A helical minibinder against a TP901-1 family phage major tail protein

The target is a major tail protein of the TP901-1 phage family, the kind of subunit that builds a phage's tail tube. The site is mostly strands and loops, bringing together the N-terminal segment, several hydrophobic side chains and a tryptophan near the C-terminus.

Target sequence: MSVKLGLDAKLYRNTGNYAAPNWQEMKNVKDLTLAVEAGEADATTRGNAGWKATLATLKDGSIEFEMVWDTADAGFTAIRTAFFGNAPIEFAVLDGDKATTGTQGLRASMAITKFSRNEPLEEAITVSVTAKPTYSDHAPEWMVVP

Starting binder, 80 residues: SEEEEKEVRKEAKELIKRSEELYKRLKEDGTEEEVEKAKAFIEAAKKEAKIPYDSARLLAHISVAMIKILLKRVEKRKAQ

This is the structural model for those sequences.
């Protein structure tokens, strides 16, 4: 069983590279959730492997969010392009503003594994997004703004 | 390198200890579900700390962050 917790956090995507990131806030995002496969018998399904099995840990873990369907939004377009192009996108899930010293959270290169359009009759169109860390040159890490 | 892994494991242990301290506070006023979630994160981090991979430090950071979120929710409920 995975352990899920809704986050009071900001989601950033990296439009730069790993060494010189350019964090852009995903402003049309709601219901951001971190899901992690926790240990085993005492509360959840199983423990996770180390960094070489980071993808295995992150196959068991994910971030999930809802996003407004807005083709004029650069964040939306980046997610759609990453999903359909099978390309990774690096995210930072931070507990505050990217420019504030001490802001911290999860930084990971991720594959978009779900991009599901929701078309309620009398409501805005949204997309349910699931992102999972993927094999990359850069393992998931805990980021702290200096 | 072996020294980098050793430092990572040390940091993970320190963060796990911090998460256990926060967990003690959560046990006093948290819901049964919140306490169970916090325990699960701590145990996941402890299991990873026995492997020479960096995931233990990450899970320990996540454990601390999640328990802080749960404690904030407890404090918000108490302020009602």
């Amino acid at each position: 069983m995975s352990v899920k917790l809704g986050l009071d956090a900001k989601l950033y995507r990296n439009t730069g590279n790993y060494a010189a990131p350019n964090w852009q806030e995903m402003k049309n995002v709601k219901d951001l959730t971190l899901a992690v496969e926790a240990g085993e018998a005492d509360a959840t399904t199983r423990g996770n492997a180390g960094w070489k099995a980071t993808l295995a840990t992150l196959k068991d873990g994910s971030i999930e969010f809802e996003m407004v369907w807005d083709t004029a939004d650069a964040g939306f377009t980046a997610i759609r392009t990453a999903f359909f192009g099978n390309a990774p996108i690096e995210f930072a899930v931070l507990d505050g503003d990217k420019a504030t010293t001490g802001t911290q959270g999860l930084r990971a290169s991720m594959a978009i594994t779900k991009f599901s359009r929701n078309e309620p009759l009398e409501e805005a169109i949204t997309v349910s997004v699931t992102a999972k860390p993927t094999y990359s040159d850069h393992a998931p890490e805990w980021m702290v703004v200096p | 390198s072996e020294e980098e892994e050793k430092e990572v494991r040390k940091e993970a242990k320190e963060l796990i200890k911090r998460s256990e301290e926060l967990y003690k506070r959560l046990k006093e006023d948290g819901t049964e579900e919140e306490v169970e979630k916090a325990k699960a994160f701590i145990e996941a981090a402890k299991k990873e700390a026995k492997i020479p991979y960096d995931s233990a430090r990450l899970l320990a950071h996540i454990s601390v962050a999640m328990i802080k979120i749960l404690l904030k929710r407890v404090e918000k409920r108490k302020a009602q």

All structures and binding outcomes here are computed predictions, not measurements.

In the starting model, the binder's second helix lies against target Val3, Val36 and Ala38. Its third helix runs past target Leu106 and Trp142 towards Leu5 and Leu7. Each trial modifies the best design so far, called the baseline, and is compared with it.

Trial 1. The substitution is isoleucine 69 to proline, in the binder's third helix, where the isoleucine rests against target Leu5. Upon this change, the complex is predicted to form less readily, and the baseline stays. The variant cannot be placed reliably on the target. Proline lacks the backbone NH needed for helical hydrogen bonding, so it probably disturbs the helix as well as the packing.

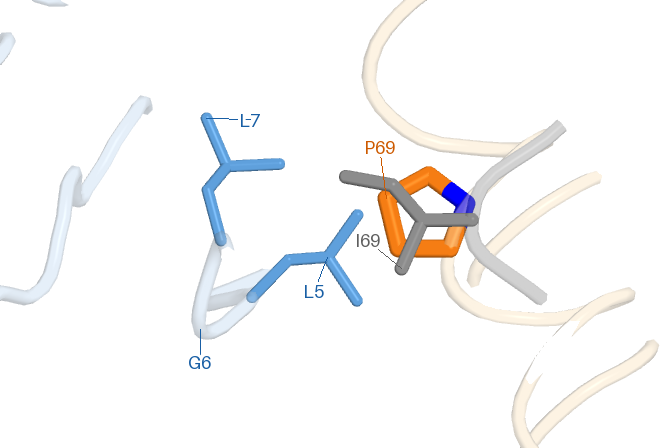
Isoleucine 69 to proline, with the old side chain in gray, the new one in orange, and target Leu5, Gly6 and Leu7 in blue. Each close-up shows one of several predicted models, with close polar atoms joined by dashes; the text follows the consensus of the predictions, so the two can differ.

Trial 2. Isoleucine 62 to threonine changes a third-helix residue that lies against target Trp142. Introduced into this binder, it is a setback for predicted binding and is dropped. No dependable arrangement of the complex emerges. Threonine is smaller and carries a hydroxyl, which likely makes it a poorer partner for the indole ring.

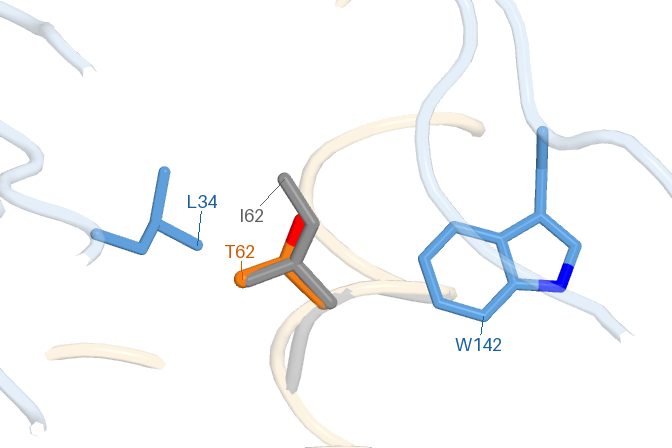
Isoleucine 62 to threonine near target Leu34 and Trp142, with the variant superimposed on the earlier design's pose.

Trial 3. Leucine 70 to phenylalanine enlarges a third-helix side chain that only grazes target Leu5. According to the structural model, this decreases binding, so the leucine stays. The binder's position becomes uncertain. The rigid ring may be hard to accommodate, though so light an original contact explains little.

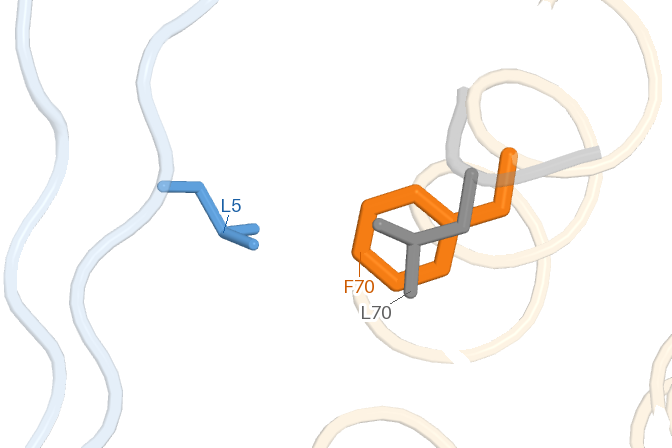
Leucine 70 to phenylalanine beside target Leu5.

Trial 4. Tyrosine 53 to proline and leucine 58 to serine come together in the third helix. The tyrosine touches target Gly50 and Trp51, while the leucine nestles among target Leu106, Pro140, Glu141 and Trp142. Against the target, the variant is predicted to perform worse than the baseline and is set aside. It has no well-defined placement. Both substitutions remove nonpolar surface, and either could be responsible.

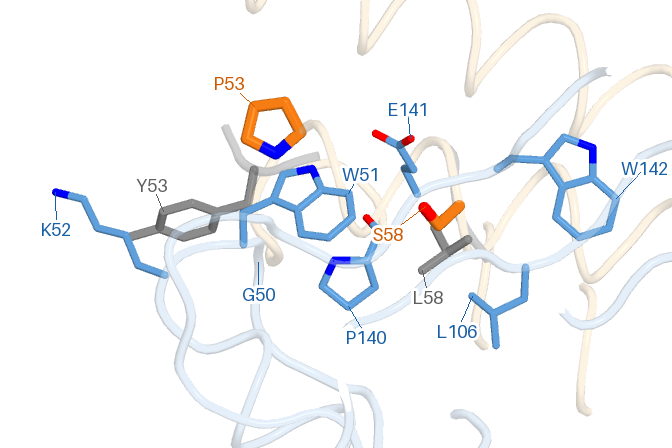
Tyrosine 53 to proline and leucine 58 to serine, overlaid on the earlier design's pose, with target residues including Gly50, Trp51, Leu106 and Trp142.

Trial 5. Proline 52 to asparagine alters the loop before the binder's third helix, where the proline has no lasting contact with the target. With this substitution, the complex is expected to form more readily, and the variant becomes the baseline. Asn52 brushes target Gly50 and Thr54. These contacts are light, so the gain may owe more to freeing the loop from proline's backbone restraint.

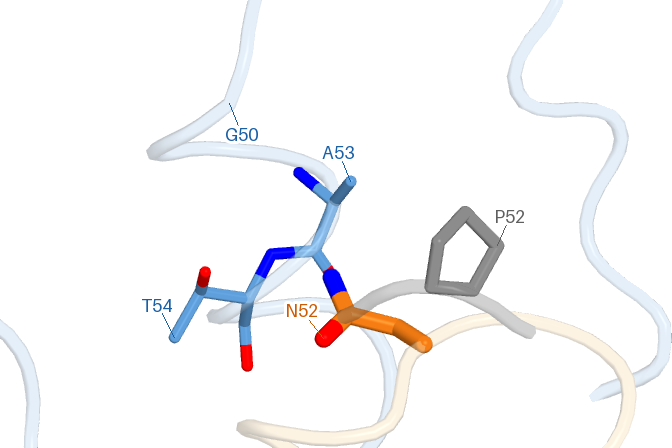
Proline 52 to asparagine near target Gly50, Ala53 and Thr54, with the old binder superimposed on the new pose.

Trial 6. Alanine 44 to methionine lengthens a second-helix side chain that just reaches target Ala38. In this binder, it is a large improvement for predicted binding and is carried forward. Met44 lies against target Met1, Val3, Val36 and Ala38, and binder Met66 gains a contact with target Leu34. The long, flexible side chain appears to fill a hydrophobic space that alanine leaves empty.

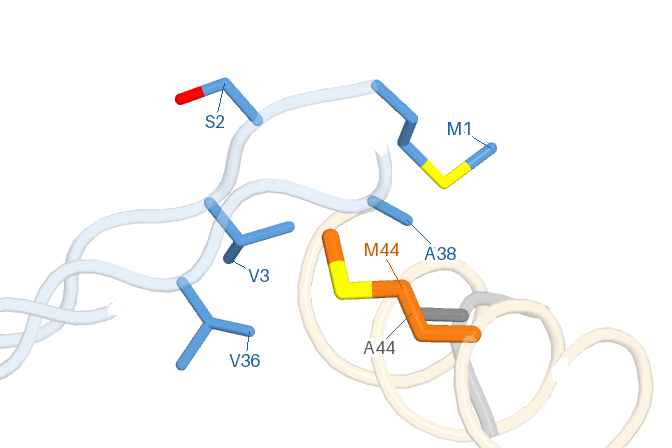
Alanine 44 to methionine among target Met1, Ser2, Val3, Val36 and Ala38.

Trial 7. Leucine 58 to isoleucine moves the branch point of a binder side chain that now touches target Leu106, Pro140, Glu141, Trp142 and the target's own Leu58. In the model, this greatly decreases binding, and the baseline stands. The isoleucine keeps only Pro140 and Glu141, while binder Ile62 trades target Trp142 for Leu34. Since the isomers are alike in size and hydrophobicity, shape is the likely cause: branching next to the backbone seems to fit this pocket poorly.

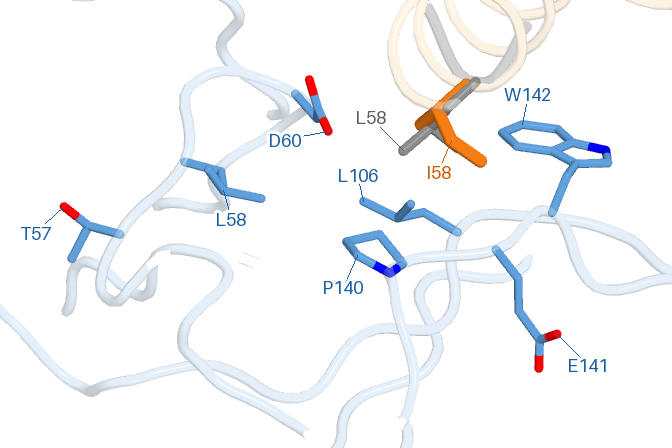
Binder leucine 58 to isoleucine, with target residues including Leu58, Leu106, Pro140, Glu141 and Trp142.

Trial 8. Glutamate 43 to aspartate shortens a second-helix residue in glancing contact with target Met1. The variant is predicted to perform on par with the baseline and is not adopted. Asp43 makes no persistent contact with the target, which suggests that the glutamate's touch contributes little.

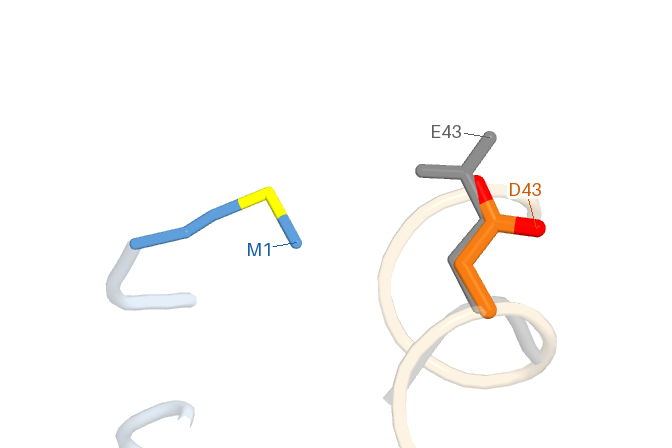
Glutamate 43 to aspartate near target Met1.

Trial 9. Leucine 58 to tryptophan is paired with arginine 73 to glutamate. The leucine occupies the pocket around target Leu106 and Trp142, and the arginine, farther along the third helix, hydrogen-bonds to the backbone of target Gly6. Upon these substitutions, the modelled complex forms far less readily, and neither is kept. The variant finds no reliable position. Tryptophan may be too bulky, and glutamate cannot replace arginine as a hydrogen-bond donor, but the effects cannot be separated.

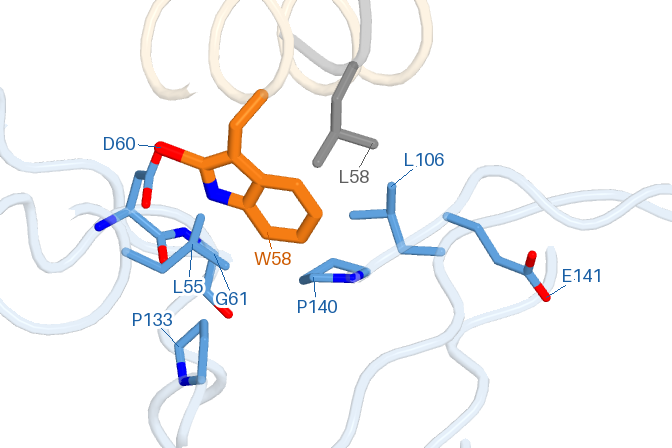
Leucine 58 to tryptophan, with target residues including Leu106, Pro140 and Glu141.

Trial 10. Phenylalanine 41 to leucine and glutamate 43 to serine both fall in the second helix. The phenylalanine leans on target Val3 and Val36, and the glutamate grazes target Met1. Introduced together, they are an improvement for predicted binding and enter the baseline. Leu41 keeps only Val3, Ser43 settles against Met1, and binder Met66 loses target Leu7. Smaller side chains may let the helix seat more comfortably, although this trial alone cannot assign the credit.

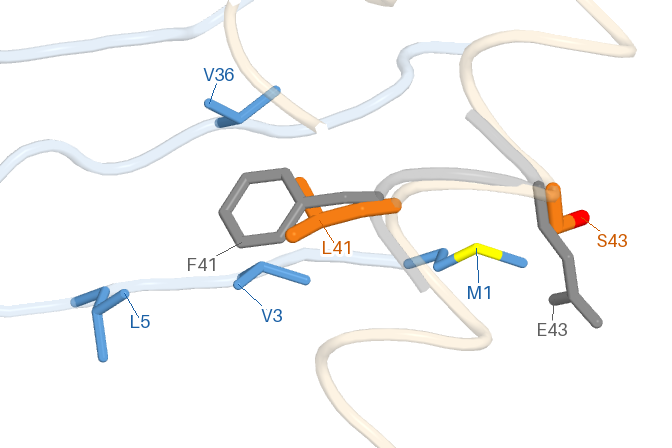
Phenylalanine 41 to leucine and glutamate 43 to serine, with target Met1, Val3, Leu5 and Val36.

Trial 11. Serine 43 to glutamate restores the earlier residue where the serine touches target Met1. According to the model, binding is essentially unaffected, and Ser43 stays. The glutamate has no stable contact, and binder Ser55 loses its contact with target Thr57. Because this variant retains Leu41 and does about as well, the previous gain probably comes mainly from the leucine.

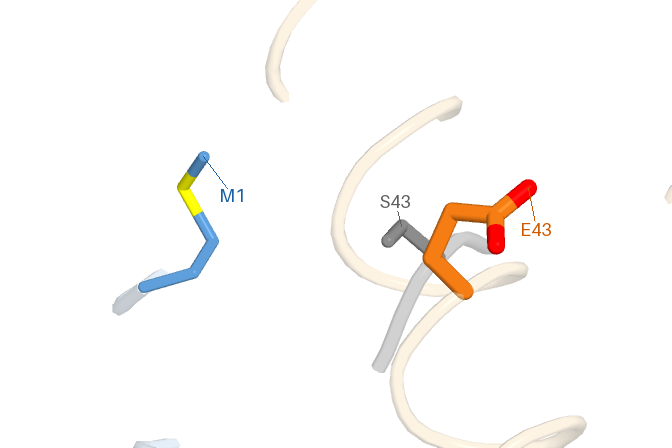
Serine 43 to glutamate beside target Met1.

Trial 12. Alanine 40 to aspartate and serine 43 to glutamate put acids at second-helix positions that both touch target Met1. Against the target, the variant is expected to perform about as well as the baseline, which is retained. Asp40 and Glu43 both contact Met1 here. Their charges can presumably remain in solvent at this edge of the interface.

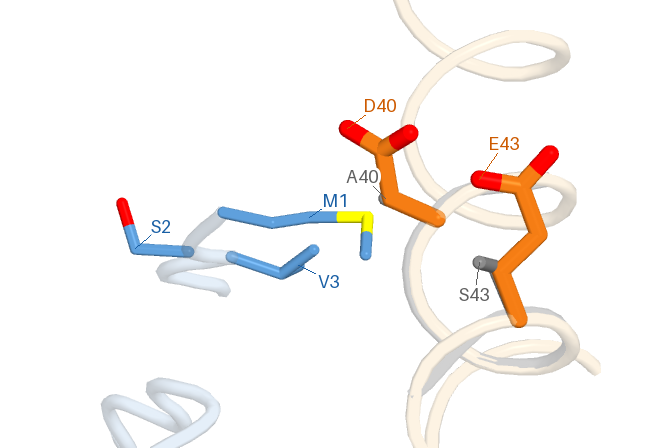
Alanine 40 to aspartate and serine 43 to glutamate, with target Met1, Ser2 and Val3.

Trial 13. Lysine 47 to arginine accompanies leucine 58 to tyrosine. The lysine, in the second helix, has no consistent target contact in this baseline, whereas the leucine sits among target Leu106, Pro140, Glu141 and Trp142. With both changes, the complex is predicted to form far less readily, and they are discarded. The binder can no longer be located with confidence. A large, polar-tipped ring in leucine's pocket is the likelier cause, though a contribution from the arginine is not excluded.

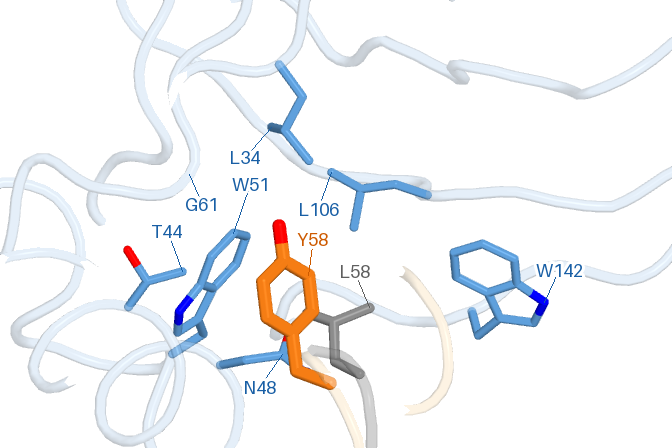
Leucine 58 to tyrosine, with target residues including Leu34, Leu106 and Trp142.

Trial 14. Histidine 61 to leucine and isoleucine 69 to leucine both alter the third helix. The histidine lies against target Trp142 and hydrogen-bonds to it, and the isoleucine touches target Leu5 and Leu7. In this binder, the pair is a large setback for predicted binding and is dropped. The leucines keep the same neighbours, but the hydrogen bond disappears and binder Ser55 loses target Thr57. The missing bond is a plausible reason, although the altered shape at position 69 may also matter.

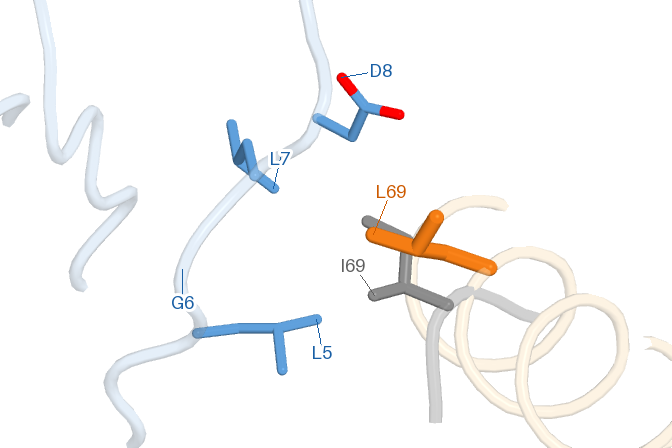
Isoleucine 69 to leucine alongside target Leu5, Gly6, Leu7 and Asp8.

Trial 15. Alanine 65 to phenylalanine adds a ring where the third helix meets target Trp142. In the structural model, this leaves binding about the same, and alanine is retained. Phe65 reaches target Leu7 and Asp95 as well as Trp142, while binder Met44 loses target Val36 and binder Ser55 loses target Thr57. The local gains may be offset by the losses elsewhere.

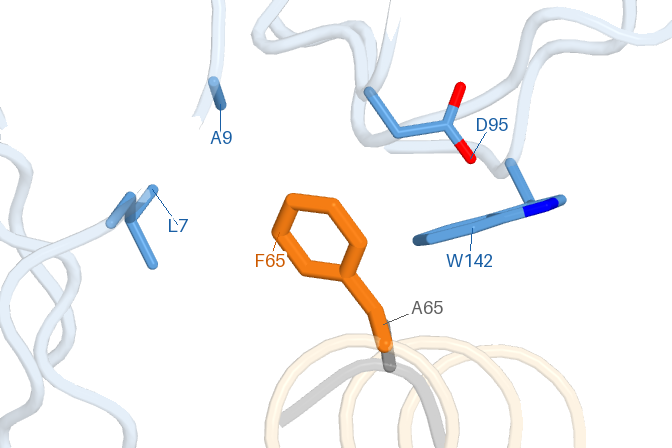
Alanine 65 to phenylalanine among target Leu7, Ala9, Asp95 and Trp142.

Trial 16. Serine 55 to threonine and arginine 73 to serine lie towards opposite ends of the third helix. Ser55 touches target Thr57, and Arg73 hydrogen-bonds to the backbone of target Gly6. The variant is predicted to perform worse than the baseline and is not kept. Thr55 only skims target Asp60, Ser73 has no regular contact, and binder Met44 loses target Glu37. Serine is probably too short to reach Gly6, but either substitution could account for the decline.

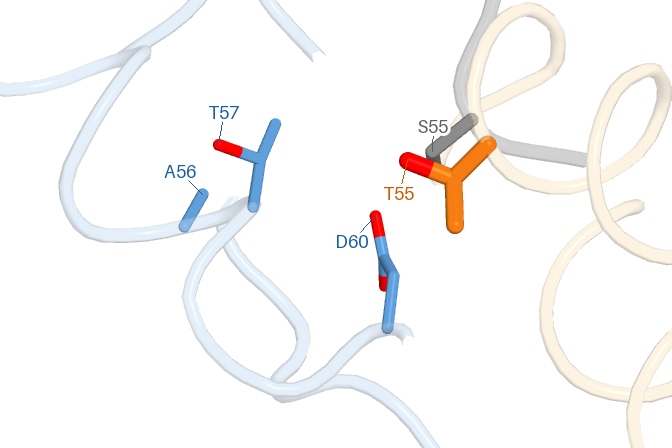
Serine 55 to threonine near target Ala56, Thr57 and Asp60.

Trial 17. Methionine 44 to arginine is combined with methionine 66 to tyrosine. Met44 spans target Met1, Val3, Val36, Glu37 and Ala38, and Met66, in the third helix, rests on target Leu5. Upon these substitutions, the computed complex forms far less readily, so the baseline stands. The binder shifts, with Arg44 touching Ala38 and hydrogen-bonding to the Glu37 backbone, Tyr66 meeting Val3 and Leu5, and Ser55 hydrogen-bonding to target Thr57. Binder Lys37 loses its hydrogen bond to the backbone of target Lys4, and binder Leu58 loses target Leu106 and Trp142. Whichever substitution drives the shift, the new polar contacts apparently do not compensate.

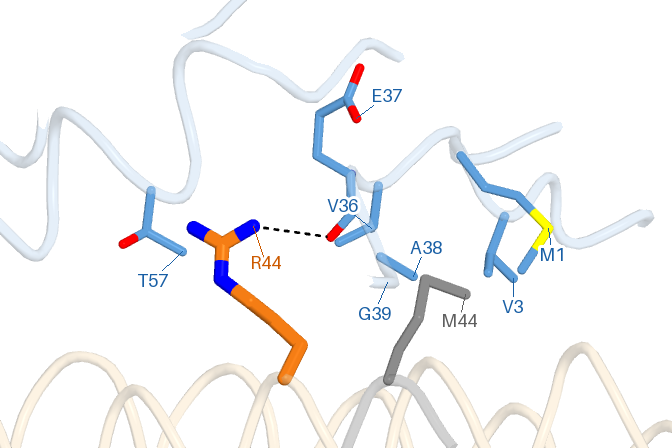
Methionine 44 to arginine, with target residues including Met1, Val3, Val36, Glu37 and Ala38.

Trial 18. Alanine 40 to aspartate is made alone, where the alanine touches target Met1. Introduced into this binder, it is a neutral change for predicted binding and is not adopted. Asp40 keeps the Met1 contact, and binder Leu58 regains the target's Leu58. As in trial 12, this position seems to tolerate a charge without profiting from it.

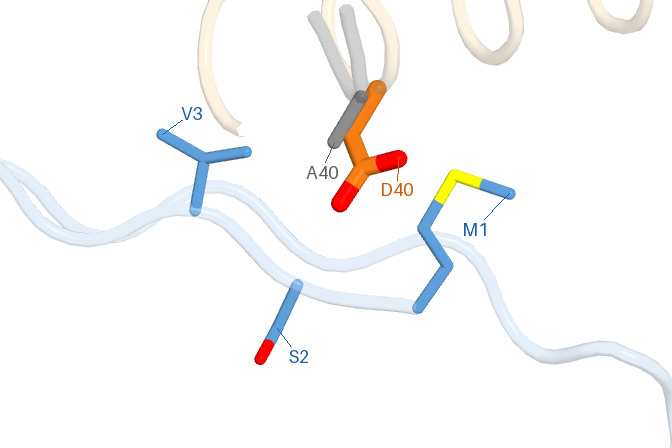
Alanine 40 to aspartate beside target Met1, Ser2 and Val3.

The best design overall is the variant from trial 10, carrying phenylalanine 41 to leucine, glutamate 43 to serine, alanine 44 to methionine and proline 52 to asparagine. It is predicted to bind far better than the start, and its interface is modelled with confidence.

Final binder: SEEEEKEVRKEAKELIKRSEELYKRLKEDGTEEEVEKAKALISMAKKEAKINYDSARLLAHISVAMIKILLKRVEKRKAQ

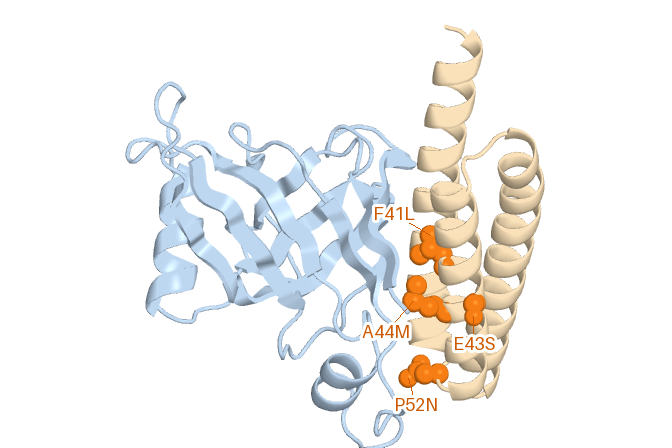
The whole final complex, with the target in pale blue, the binder in pale orange and the side chains that differ from the start as orange spheres.

The predictions favor a binder that meets this target with closely fitted hydrophobic side chains on two helices. On the second helix, they favor a long, flexible methionine at position 44, covering the patch around target Val3, Val36 and Ala38, and probably leucine over phenylalanine at 41. In the following loop, asparagine is preferred to proline at 52. On the third helix, they favor leucine at 58 in the pocket by target Leu106 and Trp142, a nonpolar isoleucine at 62 against Trp142, and Met66, Ile69 and Leu70 around target Leu5.

The best model also keeps hydrogen bonds from binder His61 to target Trp142, and from binder Lys37 and Arg73 to the target backbone at Lys4 and Gly6, though no trial isolates their value. Binder positions 40 and 43 tolerate acids, and 65 accepts alanine or phenylalanine.

The predictions argue against isoleucine at binder position 58, threonine at 62, proline at 69 and phenylalanine at 70. Serine or large aromatic rings at 58, arginine at 44, tyrosine at 66 and the removal of His61 or Arg73 also look best avoided, with less certainty because each was tried only alongside another substitution.